# Reading an antibody interface on a bacterial glutaredoxin domain protein

The starting design is an antibody Fv set against a helix and neighboring loops of a bacterial glutaredoxin domain-containing protein. All structures and binding changes here come from a computer model's assessment of predicted interfaces, not from measurement.

Target: MKEVIVYSKNLCGYCVQAKNWLKSKNIEFKEINIEEQLEAREFVISQGHRTMPQIYIEGQSIGGYQQLIQLNESAFN

Starting design: VH: QVQLVQSGGEVKKPGASVKVSCKASGYTFNKYIISWVRQAPGQGLEWMGWIIPKNRVTKYAQKVQGRVSMTIDTHTSTANMELRSLRSDDTAVYYCAKEDLRLKYESDDDDGNVWGQGTTVTVSS VL: DVVMTQSPLSLPVTLGQPASISCRSSQSVLDFFDDILLSWFQQRPGQSPRRLIYKASNRASGVPDRFSGSGSGTDFTLKISRVEAEDVGVYYCMQSVHPPWTFGGGTKVEIK

Modelled complex:
Amino acid sequence: MKEVIVYSKNLCGYCVQAKNWLKSKNIEFKEINIEEQLEAREFVISQGHRTMPQIYIEGQSIGGYQQLIQLNESAFN
Amino acid sequence: QVQLVQSGGEVKKPGASVKVSCKASGYTFNKYIISWVRQAPGQGLEWMGWIIPKNRVTKYAQKVQGRVSMTIDTHTSTANMELRSLRSDDTAVYYCAKEDLRLKYESDDDDGNVWGQGTTVTVSS
Amino acid sequence: DVVMTQSPLSLPVTLGQPASISCRSSQSVLDFFDDILLSWFQQRPGQSPRRLIYKASNRASGVPDRFSGSGSGTDFTLKISRVEAEDVGVYYCMQSVHPPWTFGGGTKVEIK
């Protein structure tokens, strides 16, 4: 199973939807809240991101919620 | 003085490639994004993409995805944009621009956005 | 893509009179810090664009105080309190939250 990381923030509707979508597909993921971890905040800024969530699969950015829901389950194997 | 100086204009045939260079001076090159924007004759501004010099992360507009490559030479503080498989509708002035990677710094740094002089690329059959 | 709609497309003004340019985004342009990533650019004839306003309402360095930006949500305005001859050119709004970064179609300001 590929490593899935969800970068999130507080009060973020698309972050909730992204986590719910992953749970509905039985896909394990690690959530990193950028308001709780300064290094994570610095990382997402360094990558040019401006919005949350940001989803990474095996260290590769796939974008946010809209990009996540376009993937089929094989993207996670 | 903060400056972006671009390479000279070019005339190309359809199917060729063009490489536009953008040499930066007067600021910390790794602190900012280099964005590429083009303007067809008599038309508005069209964003093509950006590159982050510090880590070479790129983002391209879907319209040019697959035909564009943006690169950095840190030794010369130069950004390059290559556009391949040229078509007549690629005729435009091509600009590089620096943008603040951290918009928080813009409130205290008035040199957060500077544009190059533009490079005219003409694609004619 | 975020669509940026400017109006009017052409704005003839009398010297010394005010001018107002509208920009509407098709969706929010707030970043994850709740900053409004909406900029205004001026392009004088034959020149490169120059940033006038960042974060909707902050003047860039060296920009005269006759230029002001305002707005929130999806509706934004650039105002020139007293148009001068040097203000002739095309004005663009731009959002920089959602790639692709997108510009409005431009507003041509002319002296009538």

Numbering runs sequentially along each chain. Binder residues are marked VH or VL; all others belong to the target.

In CDR-H2, VH Trp50 rests on Gly48, VH Ile52 lies against Gln47, and VH Asn55 hydrogen-bonds to the Ser46 backbone. In CDR-H3, the VH Leu101 backbone hydrogen-bonds to Arg50, and VH Arg102 forms a salt bridge with Glu42. In CDR-L1, VL Asp31 and VL Leu37 touch Arg50, while VL Phe33 covers Arg41 and Ile45. VL Phe32 nestles among Lys9, Ile34, Val44, Ile45, Arg50, Thr51 and Met52, and its backbone hydrogen-bonds to that of Arg50.

Each design is built on, and compared with, the reference: the best design so far.

## Around Glu42 and Arg50

What happens with VH p.Arg102Thr in CDR-H3?

Result: Predicted affinity decreases. The salt bridge to the helix residue Glu42 disappears, and threonine only grazes Ile45 and Arg50. VL Asp31 gains a salt bridge with Arg50, but VL Phe32 loses Val44. The short side chain probably offers too little in exchange for the charge pair.

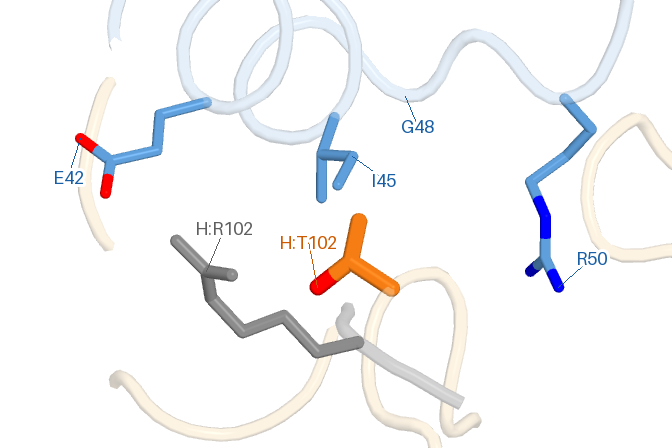
VH p.Arg102Thr near Glu42, Ile45, Gly48 and Arg50, with the old side chain gray, the new one orange and target residues blue. Each close-up shows one of several predicted models, with close polar atoms joined by dashes; the discussion ignores those that don't recur across predictions.

How does VL p.Ser96Asp, in CDR-L3, fare?

Result: It ranks about level with the reference. Serine hardly reaches Arg50, whereas aspartate forms a salt bridge and a backbone hydrogen bond with it. VH Leu103 also meets Ile45, but VL Leu37 leaves Arg50. The gains may be offset by that loss and the cost of stripping water from a charge.

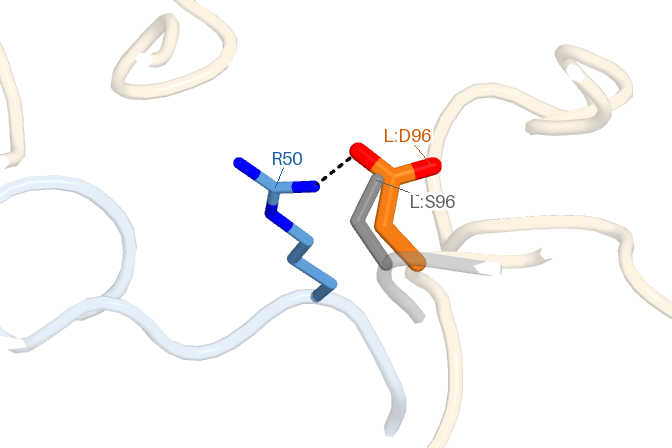
VL p.Ser96Asp beside Arg50.

What does VL p.Asp31Leu do in CDR-L1?

Result: Predicted affinity falls sharply. Leucine lies against Arg50 as aspartate does, and VL Phe32 even adds contact with His49, so packing does not explain the drop. Aspartate may matter for its negative charge beside the arginine, or for shaping the loop.

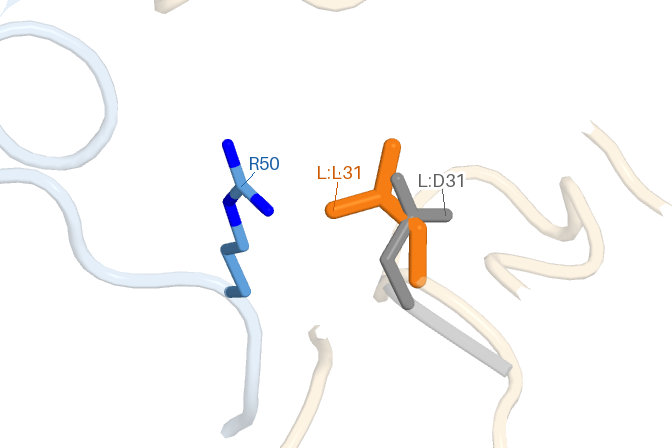
VL p.Asp31Leu beside Arg50.

How does VH p.Leu103Ile/VL p.Ser96Tyr compare?

Result: The pair is disfavored by the calculation. VH residue 103 brushes Arg50 both before and after, VL Tyr96 loses serine's faint contact with it, and VH Leu101 now leans on it. These small shifts do not clearly explain the outcome, and neither swap can be singled out.

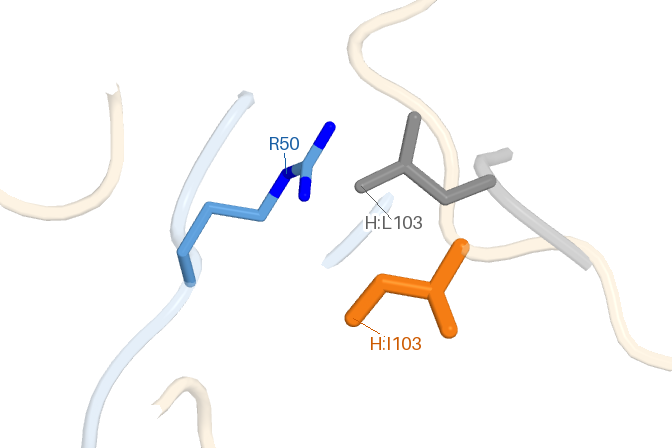
VH p.Leu103Ile near Arg50.

## Along CDR-H3 and CDR-L1

What follows from VH p.Tyr105Lys in CDR-H3?

Result: Predicted affinity increases, and this design becomes the reference. Neither tyrosine nor lysine makes steady contact with the target, so direct contacts leave the gain unexplained. An effect on loop shape or overall charge is possible.

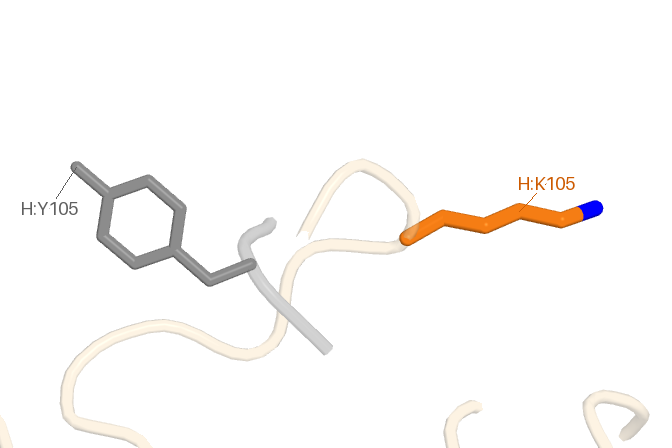
VH p.Tyr105Lys, with the old binder laid onto the new pose and no target residue close enough to draw.

Where does VL p.Phe33Glu, in CDR-L1, place?

Result: Predicted affinity is essentially unchanged, and the reference stays. The ring's packing against Arg41 and Ile45 gives way to a salt bridge with Arg41. Arginine offers both a nonpolar stem and a charged tip, and the two ways of engaging this helix seem comparable.

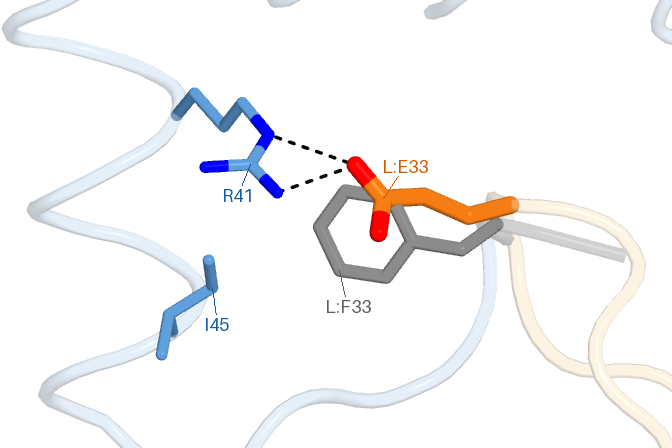
VL p.Phe33Glu beside Arg41 and Ile45.

What is the effect of VH p.Leu101Gln/VL p.Ser96Tyr?

Result: This design comes out behind in the prediction. In the current reference, VH Leu101 sits against Ile45 and hydrogen-bonds to Arg50 through its backbone; glutamine merely skims Arg50. VL Ser96 now bonds to Arg50 through both backbone and side chain, and tyrosine keeps only the backbone bond. Either swap could contribute.

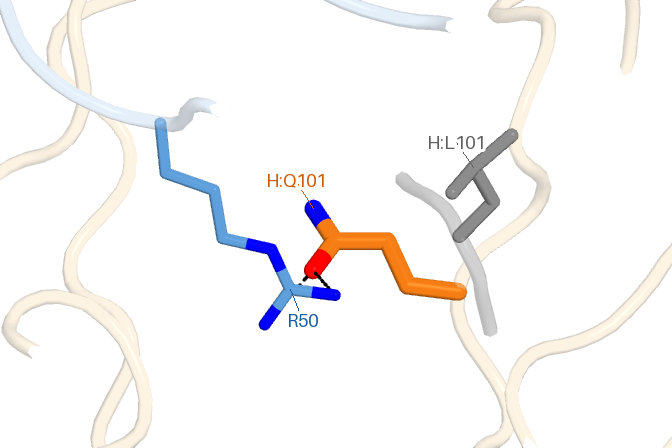
VH p.Leu101Gln near Arg50, with the old binder laid onto the new pose.

And VH p.Leu101Gly on its own?

Result: It ranks lower. Glycine keeps neither the Ile45 contact nor the backbone bond to Arg50. Leucine plausibly supplies a nonpolar partner for Ile45 while holding its own backbone in place, which would also fit the glutamine design.

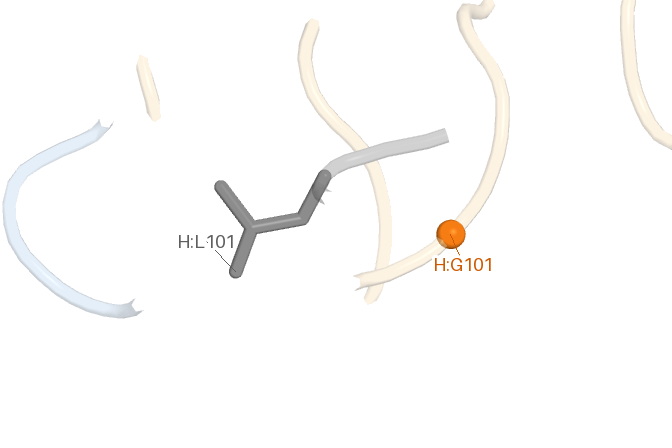
VH p.Leu101Gly, with the old binder laid onto the new pose and no target residue close enough to draw.

## The helix from Arg41 to Gln47

How does the calculation treat VH p.Ile52Tyr in CDR-H2?

Result: Predicted affinity falls. Isoleucine rests on Gln47 at the helix's end, while the larger tyrosine lies on Ser46 instead. VL Phe32 picks up His49, but VH Asp100 loses a backbone hydrogen bond that it makes to Arg50 in the reference. The extra bulk may nudge the binder out of position.

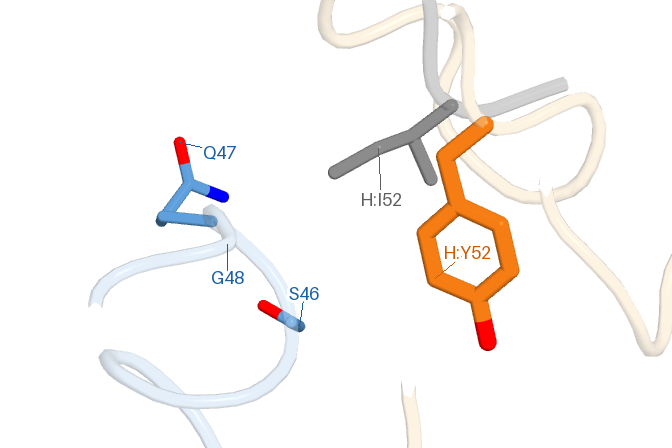
VH p.Ile52Tyr near Ser46, Gln47 and Gly48.

What comes of VH p.Arg102Tyr/VL p.Phe33Asp?

Result: The pair comes out ahead in the prediction and is carried forward as the reference. By this stage VH Arg102 lacks its Glu42 salt bridge and only grazes Ile45; tyrosine settles against Ile45. VL Asp33 trades packing on Arg41 and Ile45 for a salt bridge with Arg41. The swaps may be complementary, one covering the nonpolar patch that the other vacates, but neither is tested alone.

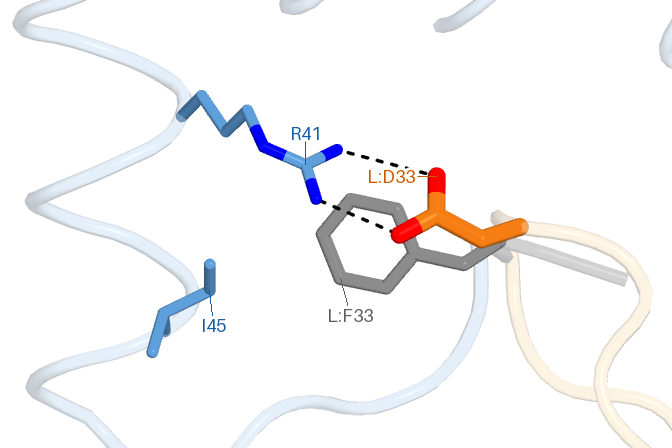
VL p.Phe33Asp beside Arg41 and Ile45.

How does VH p.Ile52Arg fare?

Result: The calculation disfavors it. Like tyrosine, arginine moves from Gln47 to Ser46. VH Val57 gains contact with Gln47 and VL Asp31 forms a salt bridge with Arg50. However, VH Asn55 loses its bond to Ser46, and VH Asp100 and VL Ser96 lose their backbone bonds to Arg50. Both replacements suggest that this spot suits a compact side chain.

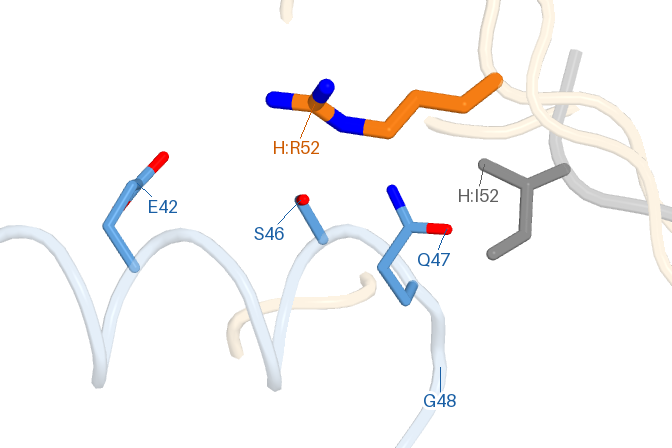
VH p.Ile52Arg near Glu42, Ser46, Gln47 and Gly48.

## CDR-H2 and the light-chain loops

What happens with VH p.Trp50Phe/VL p.Phe32Val?

Result: Predicted affinity decreases. VH Phe50 scarcely reaches Gly48. VL Val32 keeps the backbone bond with Arg50 and adds one to Lys9, but of phenylalanine's broad packing only the Lys9 contact survives. VH Val57 meets Gln47 and VH Leu103 meets Arg50, while VH Leu101 loses its bond to Arg50. Both smaller side chains probably leave surface uncovered, though their shares cannot be separated.

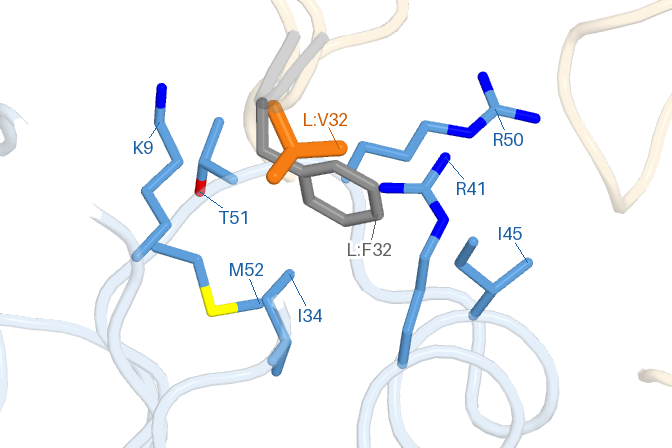
VL p.Phe32Val near Lys9, Ile34, Arg41, Ile45, Arg50, Thr51 and Met52.

Where does VH p.Val57Ala/VL p.Asp33Pro land?

Result: It ranks far lower, and the model cannot place the binder reliably. In the reference, VH Val57 only brushes Gln47, while VL Asp33 pairs with Arg41. Proline cannot form that salt bridge and could distort the backbone next to VL Phe32. That makes it the likelier cause, though the alanine may contribute.

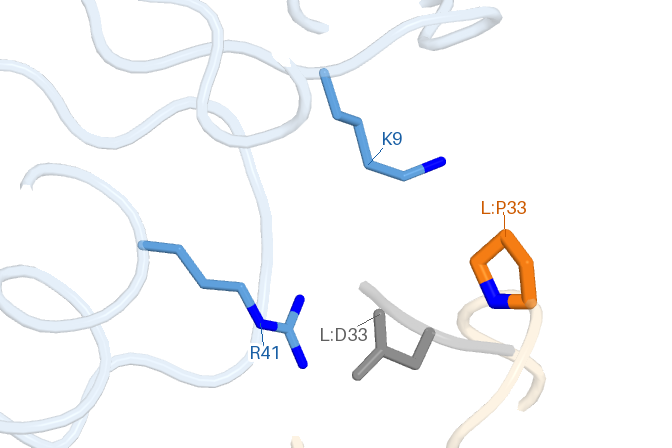
VL p.Asp33Pro near Lys9 and Arg41, with the variant laid onto the earlier design's pose.

What does VL p.Ser96Asp do in the current reference?

Result: Predicted affinity again holds about steady, so serine stays. The backbone bond to Arg50 persists, and a salt bridge replaces serine's side-chain hydrogen bond. Either small polar residue appears to serve.

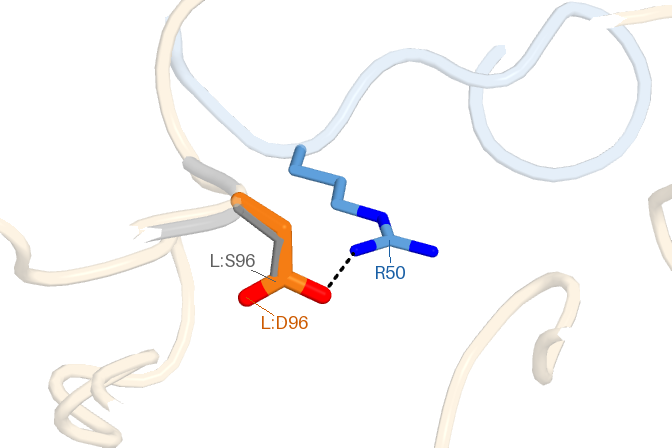
VL p.Ser96Asp beside Arg50.

How does VH p.Asn55Asp/VH p.Asp100Arg compare?

Result: It comes out behind in the prediction. VH Asp55 hydrogen-bonds to Gln47 instead of the Ser46 backbone. VH Arg100 loses the backbone bond to Arg50 and hardly touches it. VL Ser96 also loses its bonds to Arg50, and VH Leu101 leaves Ile45. Repulsion between the arginines is plausible, but neither swap is isolated.

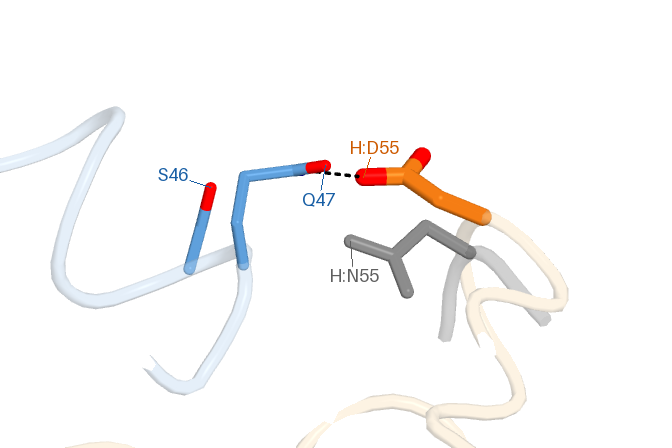
VH p.Asn55Asp near Ser46 and Gln47.

What follows from VH p.Tyr102Ile/VL p.Phe32Arg?

Result: Predicted affinity drops steeply, with no dependable pose to inspect. The swaps remove both the ring on Ile45 and the ring nestled among Ile34, Val44, Ile45 and Met52. Arginine would bring a positive charge into that largely nonpolar patch, close to Lys9 and Arg50. This is a likely penalty, although the isoleucine may add to it.

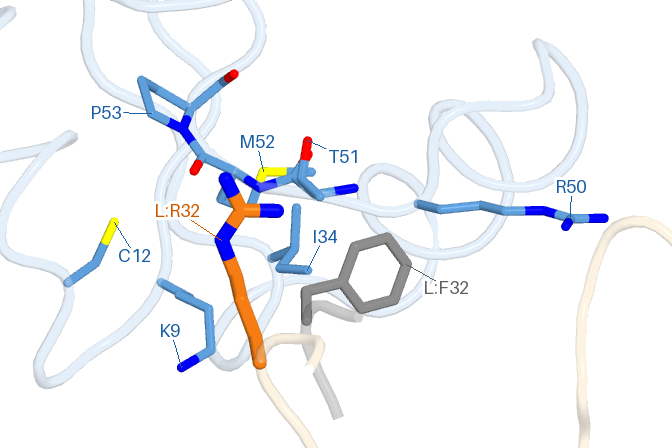
VL p.Phe32Arg near Lys9, Cys12, Ile34, Arg50, Thr51, Met52 and Pro53, with the variant laid onto the earlier design's pose.

What is the effect of VL p.Asp33Leu?

Result: The design ranks lower. The salt bridge with Arg41 dwindles to a faint touch, VH Leu101 leaves Ile45, and VL Phe32 leaves Lys9. Leucine seems to provide neither an acid's charge pairing nor the broad packing of the original phenylalanine.

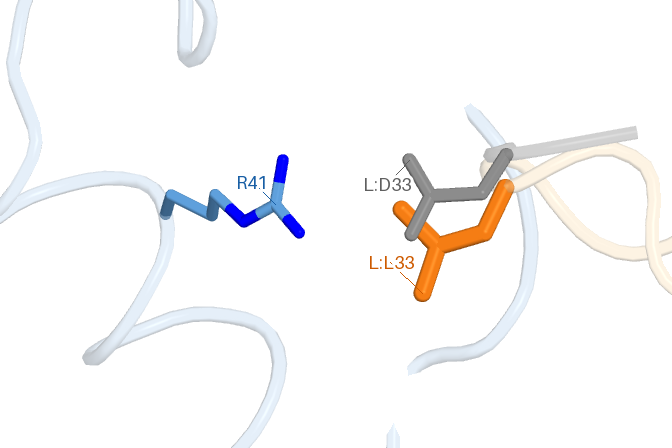
VL p.Asp33Leu beside Arg41.

## The whole interface

The best design overall carries VH p.Arg102Tyr/VH p.Tyr105Lys/VL p.Phe33Asp. It ranks far higher than the starting design in the prediction, and its interface is modelled with confidence.

Final design: VH: QVQLVQSGGEVKKPGASVKVSCKASGYTFNKYIISWVRQAPGQGLEWMGWIIPKNRVTKYAQKVQGRVSMTIDTHTSTANMELRSLRSDDTAVYYCAKEDLYLKKESDDDDGNVWGQGTTVTVSS VL: DVVMTQSPLSLPVTLGQPASISCRSSQSVLDFDDDILLSWFQQRPGQSPRRLIYKASNRASGVPDRFSGSGSGTDFTLKISRVEAEDVGVYYCMQSVHPPWTFGGGTKVEIK

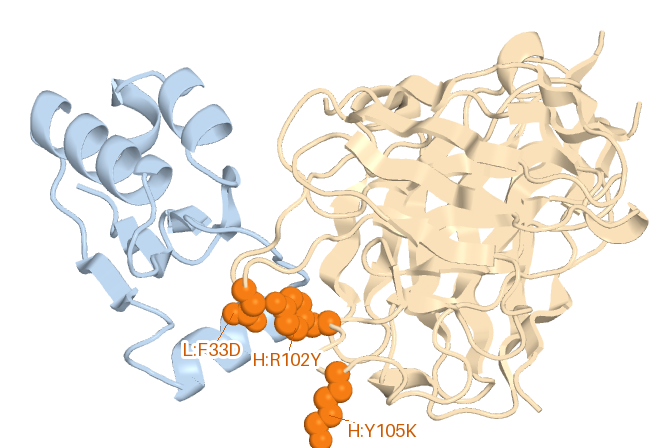
The whole final complex, with the target pale blue, the binder pale orange and side chains that differ from the start shown as orange spheres.

The predictions favor a binder that surrounds Arg50. The backbones of VH Asp100, VH Leu101, VL Phe32 and VL Ser96 hydrogen-bond to it, while VL Asp31, VL Leu37 and VL Trp101 lie against it. Aspartate is strongly preferred to leucine at VL 31, and either serine or aspartate suits VL 96.

The nonpolar surface around Ile45 appears to call for phenylalanine at VL 32 and leucine at VH 101. Tyrosine at VH 102 is favored together with aspartate at VL 33, which pairs with Arg41. At the helix's end, the preferred design keeps compact VH Ile52 on Gln47, VH Asn55 bonded to Ser46, and broad VH Trp50 over the adjoining Gly48. Lysine is favored over tyrosine at VH 105 despite making no steady contact.

The calculation argues against tyrosine or arginine at VH 52, glycine at VH 101, threonine at VH 102, and leucine at VL 31 or VL 33. On the weaker evidence of paired swaps, it also discourages valine or arginine at VL 32, proline at VL 33, tyrosine at VL 96 and arginine at VH 100.